# Substitutions in a minibinder against a DinB-like domain-containing protein

The target was a DinB-like domain-containing protein.

Target sequence: MFVPSALNQVKIAIDTSIQILNQYTESDLKIKPIESKRSLFEMCTHLSLIFHADLLILNGITEKDLHTFYIEQTPETITQIQQTMIQGYDLLSKTFLSYSNEELAEIMTAYWGISYSRFEWLLEIVAHFYHHRGQIHILLCEHIKDPSIPLFE

Starting binder sequence: SDFFDDFDEEFFRRFRRRFEDSGDPDFRDLFLLIIGADLGEYYYRNNGDREAALEDYVDFSGFSEDKAEAIRAFFYNDFDDFFFRFFR

All structures and binding outcomes described here are computer predictions, not measurements.

## Trial 1: R16F+E20L

R16F+E20L was predicted to give a better binder than the starting design. In the binder's first helix, R16 had formed a salt bridge with target E120, while binder E20 sat close to that same negative charge. In a shifted pose, F16 packed against target Y116, L123 and E124, and L20 against Y116 and E120. Added nonpolar contact and relief of repulsion plausibly outweighed the lost salt bridge. The variant became the working design.

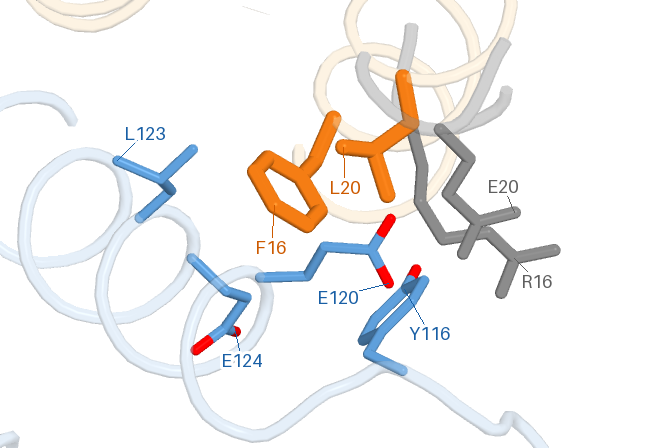
R16F+E20L near target Y116, E120, L123 and E124, with the old binder laid onto the new pose, old side chains gray, new ones orange and target residues blue. These views use one predicted model apiece and draw its polar contacts as dashes; the text counts only contacts that most of the models share.

## Trial 2: R13Y+F27I+I34M

R13Y+F27I+I34M was predicted to destabilize the complex and was not kept. Binder R13 had rested on target W112. In the second helix, F27 had touched target F2 and S5, and I34 had lain against Q9, V126, Y130 and F152. The variant could not be placed reliably on the target, so contacts could not explain the loss.

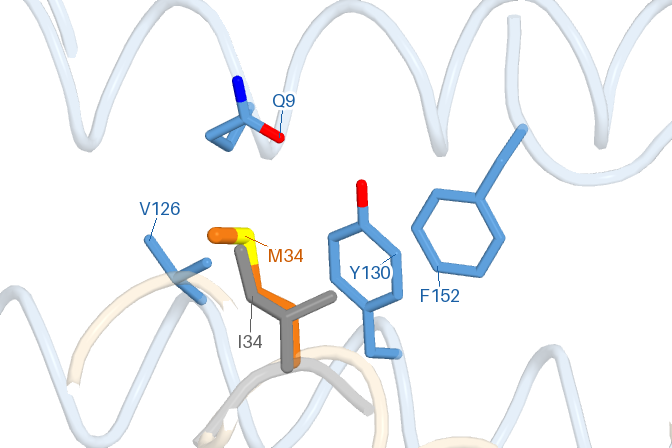
I34M with target Q9, V126, Y130 and F152.

## Trial 3: F60R+S61A+G62R

The F60R+S61A+G62R variant seemed likely, by prediction, to bind more tightly than the working design. In the binder's third helix, R60 still packed on target I138 and C141, though the backbone hydrogen bond to H137 was lost. A61 preserved the backbone pairing with target L151. In the adjoining loop, G62 had only grazed target P150, whereas R62 lay along S148 and P150 and formed a salt bridge with D146. That reach may explain the gain, although it was not tested separately. All three substitutions were carried forward.

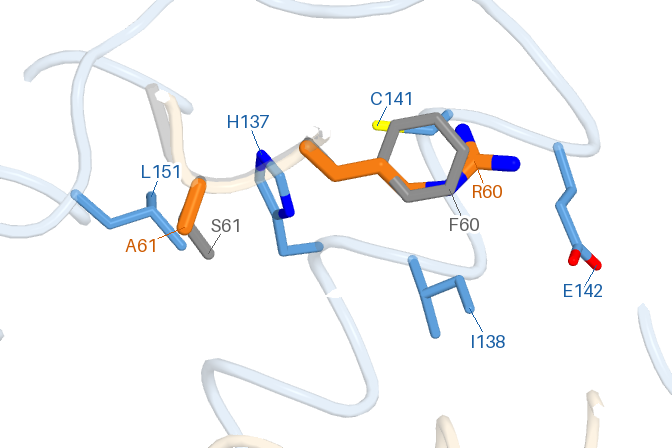
F60R+S61A near target H137, I138, C141, E142 and L151.

## Trial 4: I34L+E41F+Y42E

I34L+E41F+Y42E, all in the binder's second helix, gave a predicted poorer binder. L34 lost isoleucine's contact with target F152. F41 gave up a hydrogen bond to target Q135 but packed on H131, G134 and Q135. Binder Y42 had covered target I138 and hydrogen-bonded to H137, while E42 scarcely reached I138. Thinner coverage of the hydrophobic F152 and I138 was a possible cause. The working design was retained.

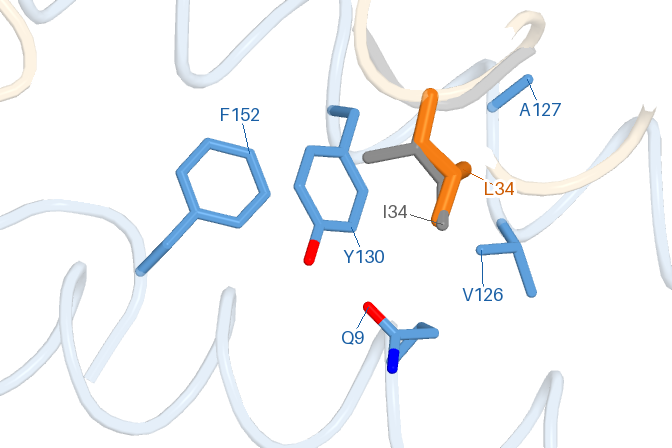
I34L with target Q9, V126, A127, Y130 and F152.

## Trial 5: F16Y+D26L+F27Y

F16Y+D26L+F27Y made the modelled complex less stable. Binder Y16 kept phenylalanine's packing and added hydrogen bonds to the backbone of target E120 and E124. Loop residue D26 had brushed target F2, but L26 made no lasting contact, and Y27 lay against target F2 instead of S5. The new hydrogen bonds did not rescue the combination, perhaps because a hydroxyl must shed water to make them. None of the substitutions was kept.

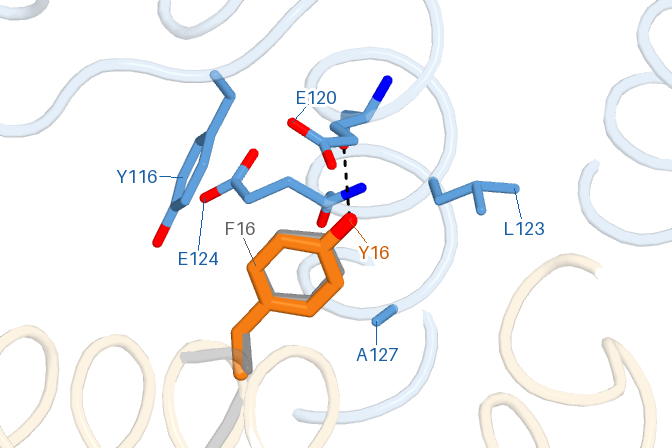
F16Y with target Y116, E120, L123, E124 and A127.

## Trial 6: F4V+E9Y+A37N

The F4V+E9Y+A37N variant was expected to bind about as tightly as the working design. Binder E9 had hydrogen-bonded to target H46, H128 and H132. In a shifted pose, Y9 instead packed on W112 and E124 and hydrogen-bonded to E124. Binder V4, like F4, contributed little contact, and N37 kept alanine's partners, target A127 and H131. One set of interactions seemed to have compensated for another, and the working design stood.

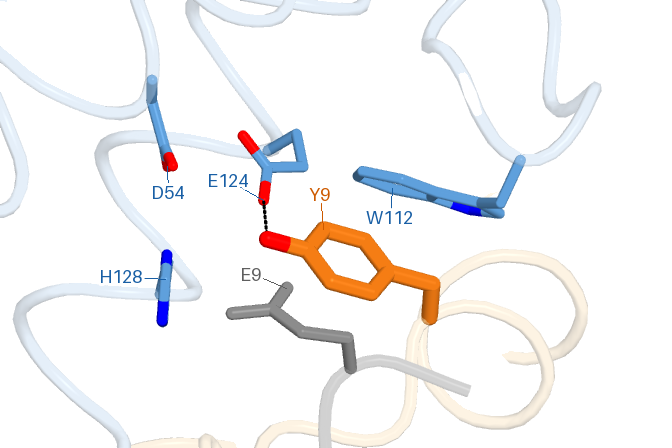
E9Y near target D54, W112, E124 and H128, with the old binder laid onto the new pose.

## Trial 7: D26G+L33E+F63H

D26G+L33E+F63H was predicted to give a far poorer binder and was discarded. Binder D26 had been marginal to the interface, but L33 had packed on target L123 and A127, and F63 on F152. No reliable pose emerged for the variant. Placing a carboxylate and a polar ring against these nonpolar surfaces was a plausible cause, though added flexibility from glycine could also have mattered.

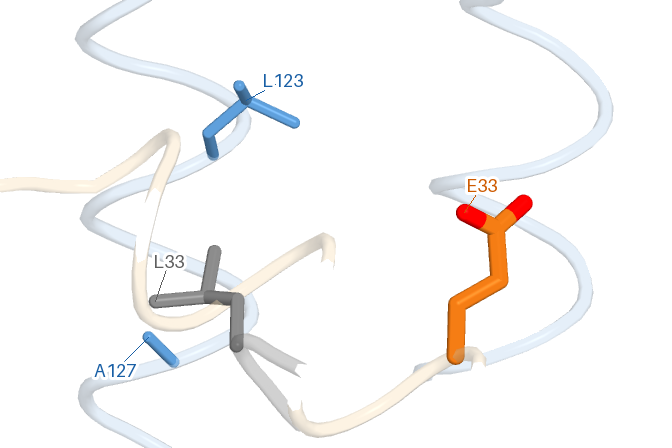
L33E near target L123 and A127, with the variant laid onto the earlier design's pose.

## Trial 8: F16L+L33A+F63L

F16L+L33A+F63L strongly destabilized the predicted complex. Binder L16 touched target E124 but no longer Y116 or L123. A33 lost target L123 and hardly reached A127, while L63 stayed against F152. All three side chains remained nonpolar but became smaller, suggesting that hydrophobicity was insufficient without the volume to fill the interface. The working design was unchanged.

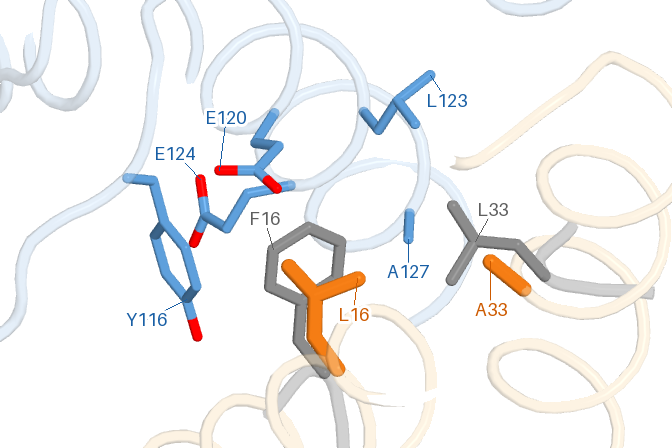
F16L+L33A with target Y116, E120, L123, E124 and A127.

## Trial 9: F27E

Taken alone, F27E was predicted to bind far more tightly than the working design. Early in the binder's second helix, F27 had packed on target S5. E27 packed on both F2 and S5 and hydrogen-bonded to S5. A carboxylate can accept a bond from the serine hydroxyl, which probably suited this site better than the phenylalanine, isoleucine or tyrosine tried there. The binder's N-terminal loop also gained contacts with target R38 and H46, so the benefit may not have been entirely local. F27E was carried forward.

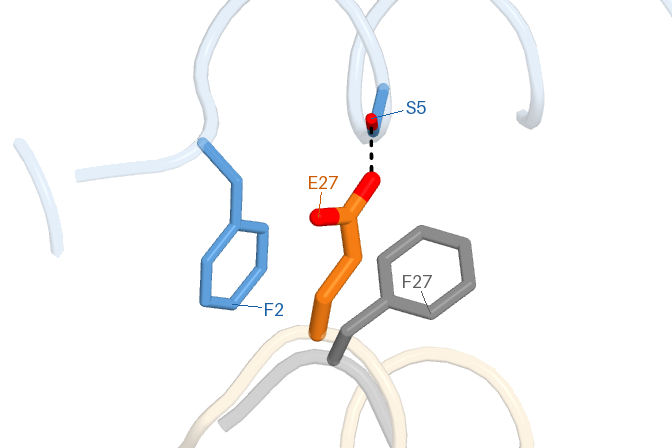
F27E with target F2 and S5.

## Trial 10: F3V+F16W+R62K

F3V+F16W+R62K gave a likely poorer binder in the prediction. Binder F3 had lain against target R38, E42, M43 and H46, whereas V3 found no stable partner. W16 kept phenylalanine's contacts, added target E120 and hydrogen-bonded to Y116. K62 preserved the salt bridge with target D146 but lost arginine's hydrogen bond to S148. The lost contacts or tryptophan's bulk could each have been responsible, and the variant was set aside.

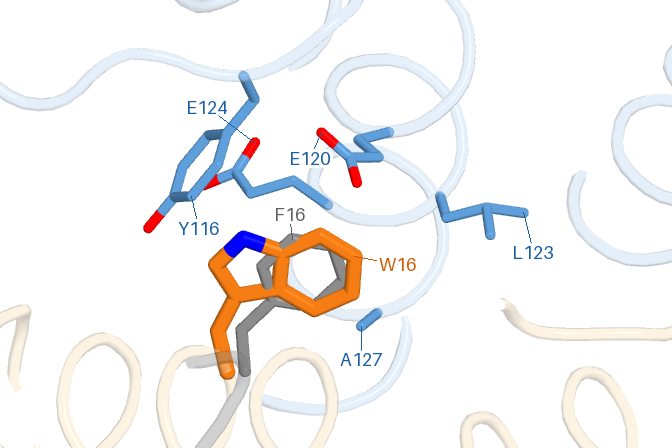
F16W with target Y116, E120, L123, E124 and A127.

## Trial 11: D6A+E9D+F12Y

D6A+E9D+F12Y left the predicted stability of the complex about the same. Binder position 6 had no consistent partner before or after. The shorter D9 still hydrogen-bonded to target H132, but no longer to H46 or H128. Binder Y12 lost target A127, kept the ring's packing on E124, H128 and H131, and added hydrogen bonds to E124 and H128. Gains and losses may have cancelled, and the substitutions were not adopted.

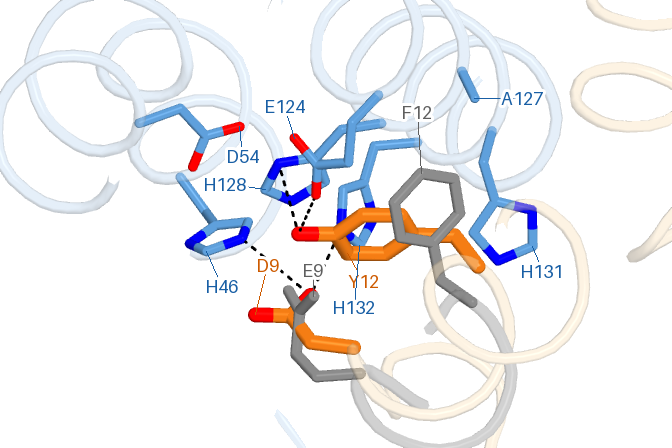
F12Y+E9D near target H46, D54, E124, A127, H128, H131 and H132.

## Trial 12: D38E

On its own, D38E was expected to bind as tightly as the working design. In the binder's second helix, both acids packed on target Y130, formed a salt bridge with R133 and hydrogen-bonded to the backbone of G134. Glutamate added some packing on G134. The site apparently accommodated either length of acidic side chain, and the working design kept D38.

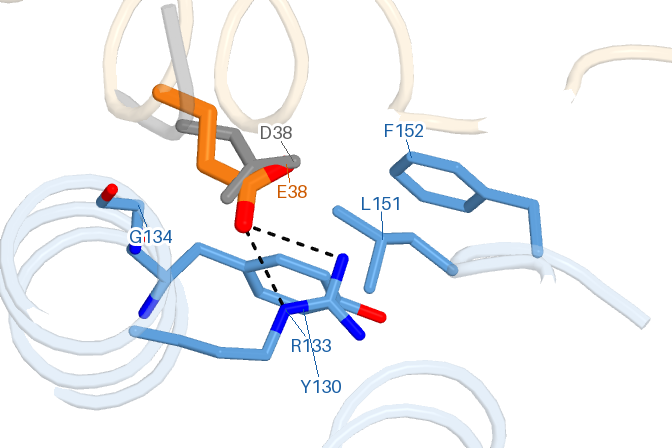
D38E with target Y130, R133, G134, L151 and F152.

## Trial 13: F16W+P25I+A61W

F16W+P25I+A61W was predicted to give a poorer binder. Binder W16 again added contact with target E120 and a hydrogen bond to Y116, and I25 touched L123 as proline had. W61 reached target T16, I20, R133, H137 and I149 but lost alanine's backbone pairing with L151. Binder I34 and I35 also lost contact with target F152. The large ring at position 61 may have pried this edge of the interface apart. The variant was not kept.

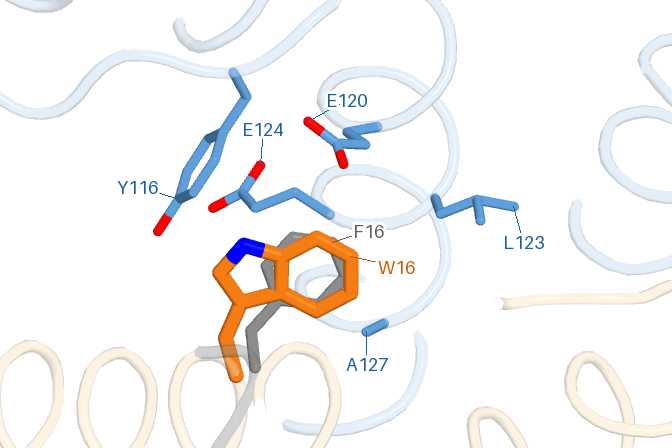
F16W with target Y116, E120, L123, E124 and A127.

## Trial 14: F12L+E27P+R62G

F12L+E27P+R62G greatly destabilized the modelled complex. Binder L12 kept only target A127, leaving E124, H128 and H131. P27 lost the hydrogen bond to target S5 and only skimmed F2. G62 gave up the salt bridge to target D146 and the contacts with S148. Several separate anchors weakened at once, so their shares of the loss could not be assigned. The working design was retained.

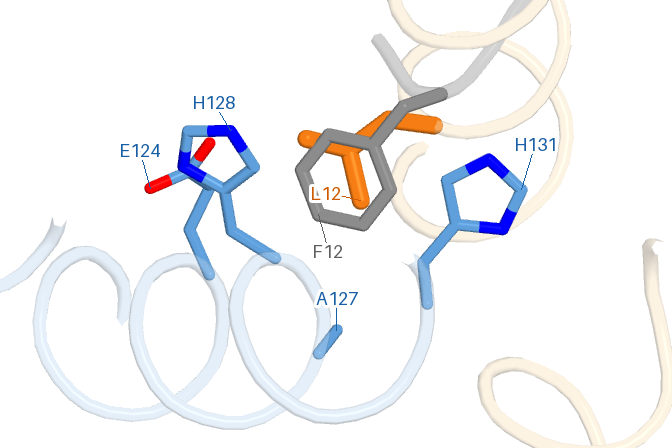
F12L with target E124, A127, H128 and H131.

## Trial 15: D2K+F3A+L20K

The D2K+F3A+L20K variant was predicted to bind about as tightly as the working design. Binder K2 and A3 lost their predecessors' backbone hydrogen bonds to target R38, along with the packing of F3, but binder D5 formed a salt bridge with R38. K20 packed on target Y116 and E120 as leucine had, presumably through its aliphatic stem. The N-terminal loop appeared able to exchange partners at little cost. Nothing was carried forward.

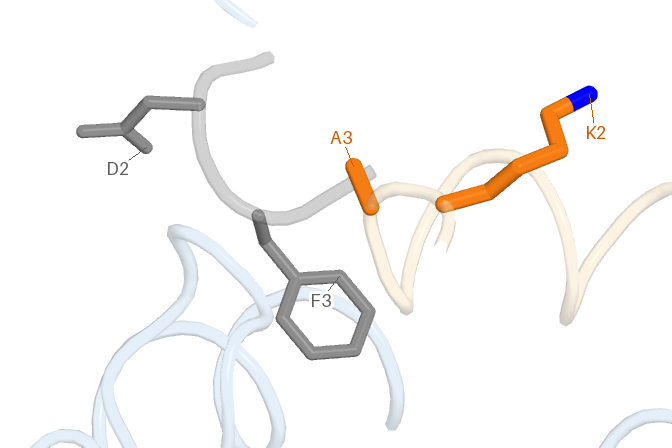
F3A+D2K, with the old binder laid onto the new pose and no target residue near enough to draw.

## Trial 16: A37L+D38E+E41F

A37L+D38E+E41F, in the binder's second helix, gave a predicted better binder and became the working design. L37 kept target A127 but lost alanine's contacts with Y130 and H131. E38 preserved the salt bridge to target R133. F41 traded a hydrogen bond to target Q135 for packing across H131, G134, Q135 and I138, and the binder's N-terminal loop rearranged. D38E alone had made little difference, pointing to L37, F41 or the combination. E41F had also been in the poorer variant of trial 4, so any benefit may have depended on keeping binder I34 and Y42.

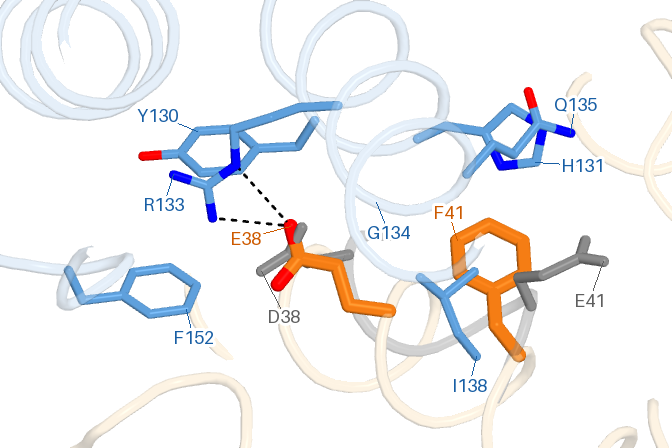
D38E+E41F with target Y130, H131, R133, G134, Q135, I138 and F152.

## The final design

The best design combined R16F+E20L+F27E+A37L+D38E+E41F+F60R+S61A+G62R. It had a confidently modelled interface and was predicted to bind far better than the starting design.

Final binder sequence: SDFFDDFDEEFFRRFFRRFLDSGDPDERDLFLLIIGLELGFYYYRNNGDREAALEDYVDRARFSEDKAEAIRAFFYNDFDDFFFRFFR

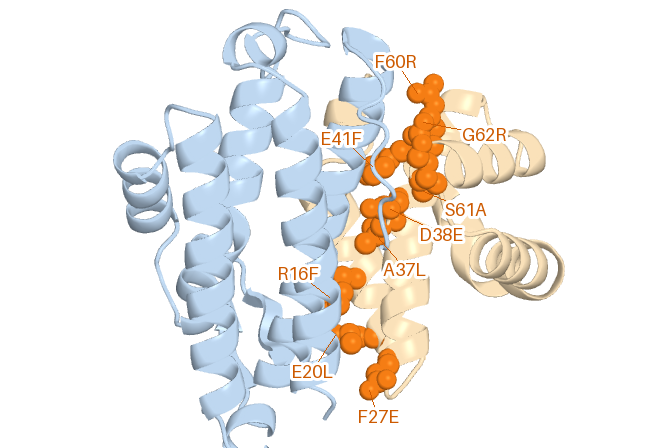
The final complex, with the target pale blue, the binder pale orange and side chains that differ from the start shown as orange spheres.

## What the predictions favored

The predictions favored well-fitted nonpolar side chains along the target helix running from E120 to E142. Binder position 12 suited an aromatic ring against target H128 and H131, position 16 phenylalanine against Y116 and L123, and position 33 leucine against A127. Binder F41 and Y42 covered target I138, while I34 and F63 met F152. Most of this evidence came from combined substitutions.

Polar contacts completed the interface. The clearest single gain came from binder E27 beside target S5. The predictions also supported an acid of either length at binder position 38 facing target R133, arginine at 62 facing D146, and a small residue at 61 that preserved backbone pairing with L151. Binder position 9 and the N-terminal loop were more tolerant.

The predictions argued against an acid at binder position 20 beside target E120, shrinking or charging the hydrophobic core, and tryptophan at 61. Every variant that replaced binder F16 fared worse, even when tyrosine or tryptophan added hydrogen bonds, so extra contacts alone were no assurance of better predicted binding.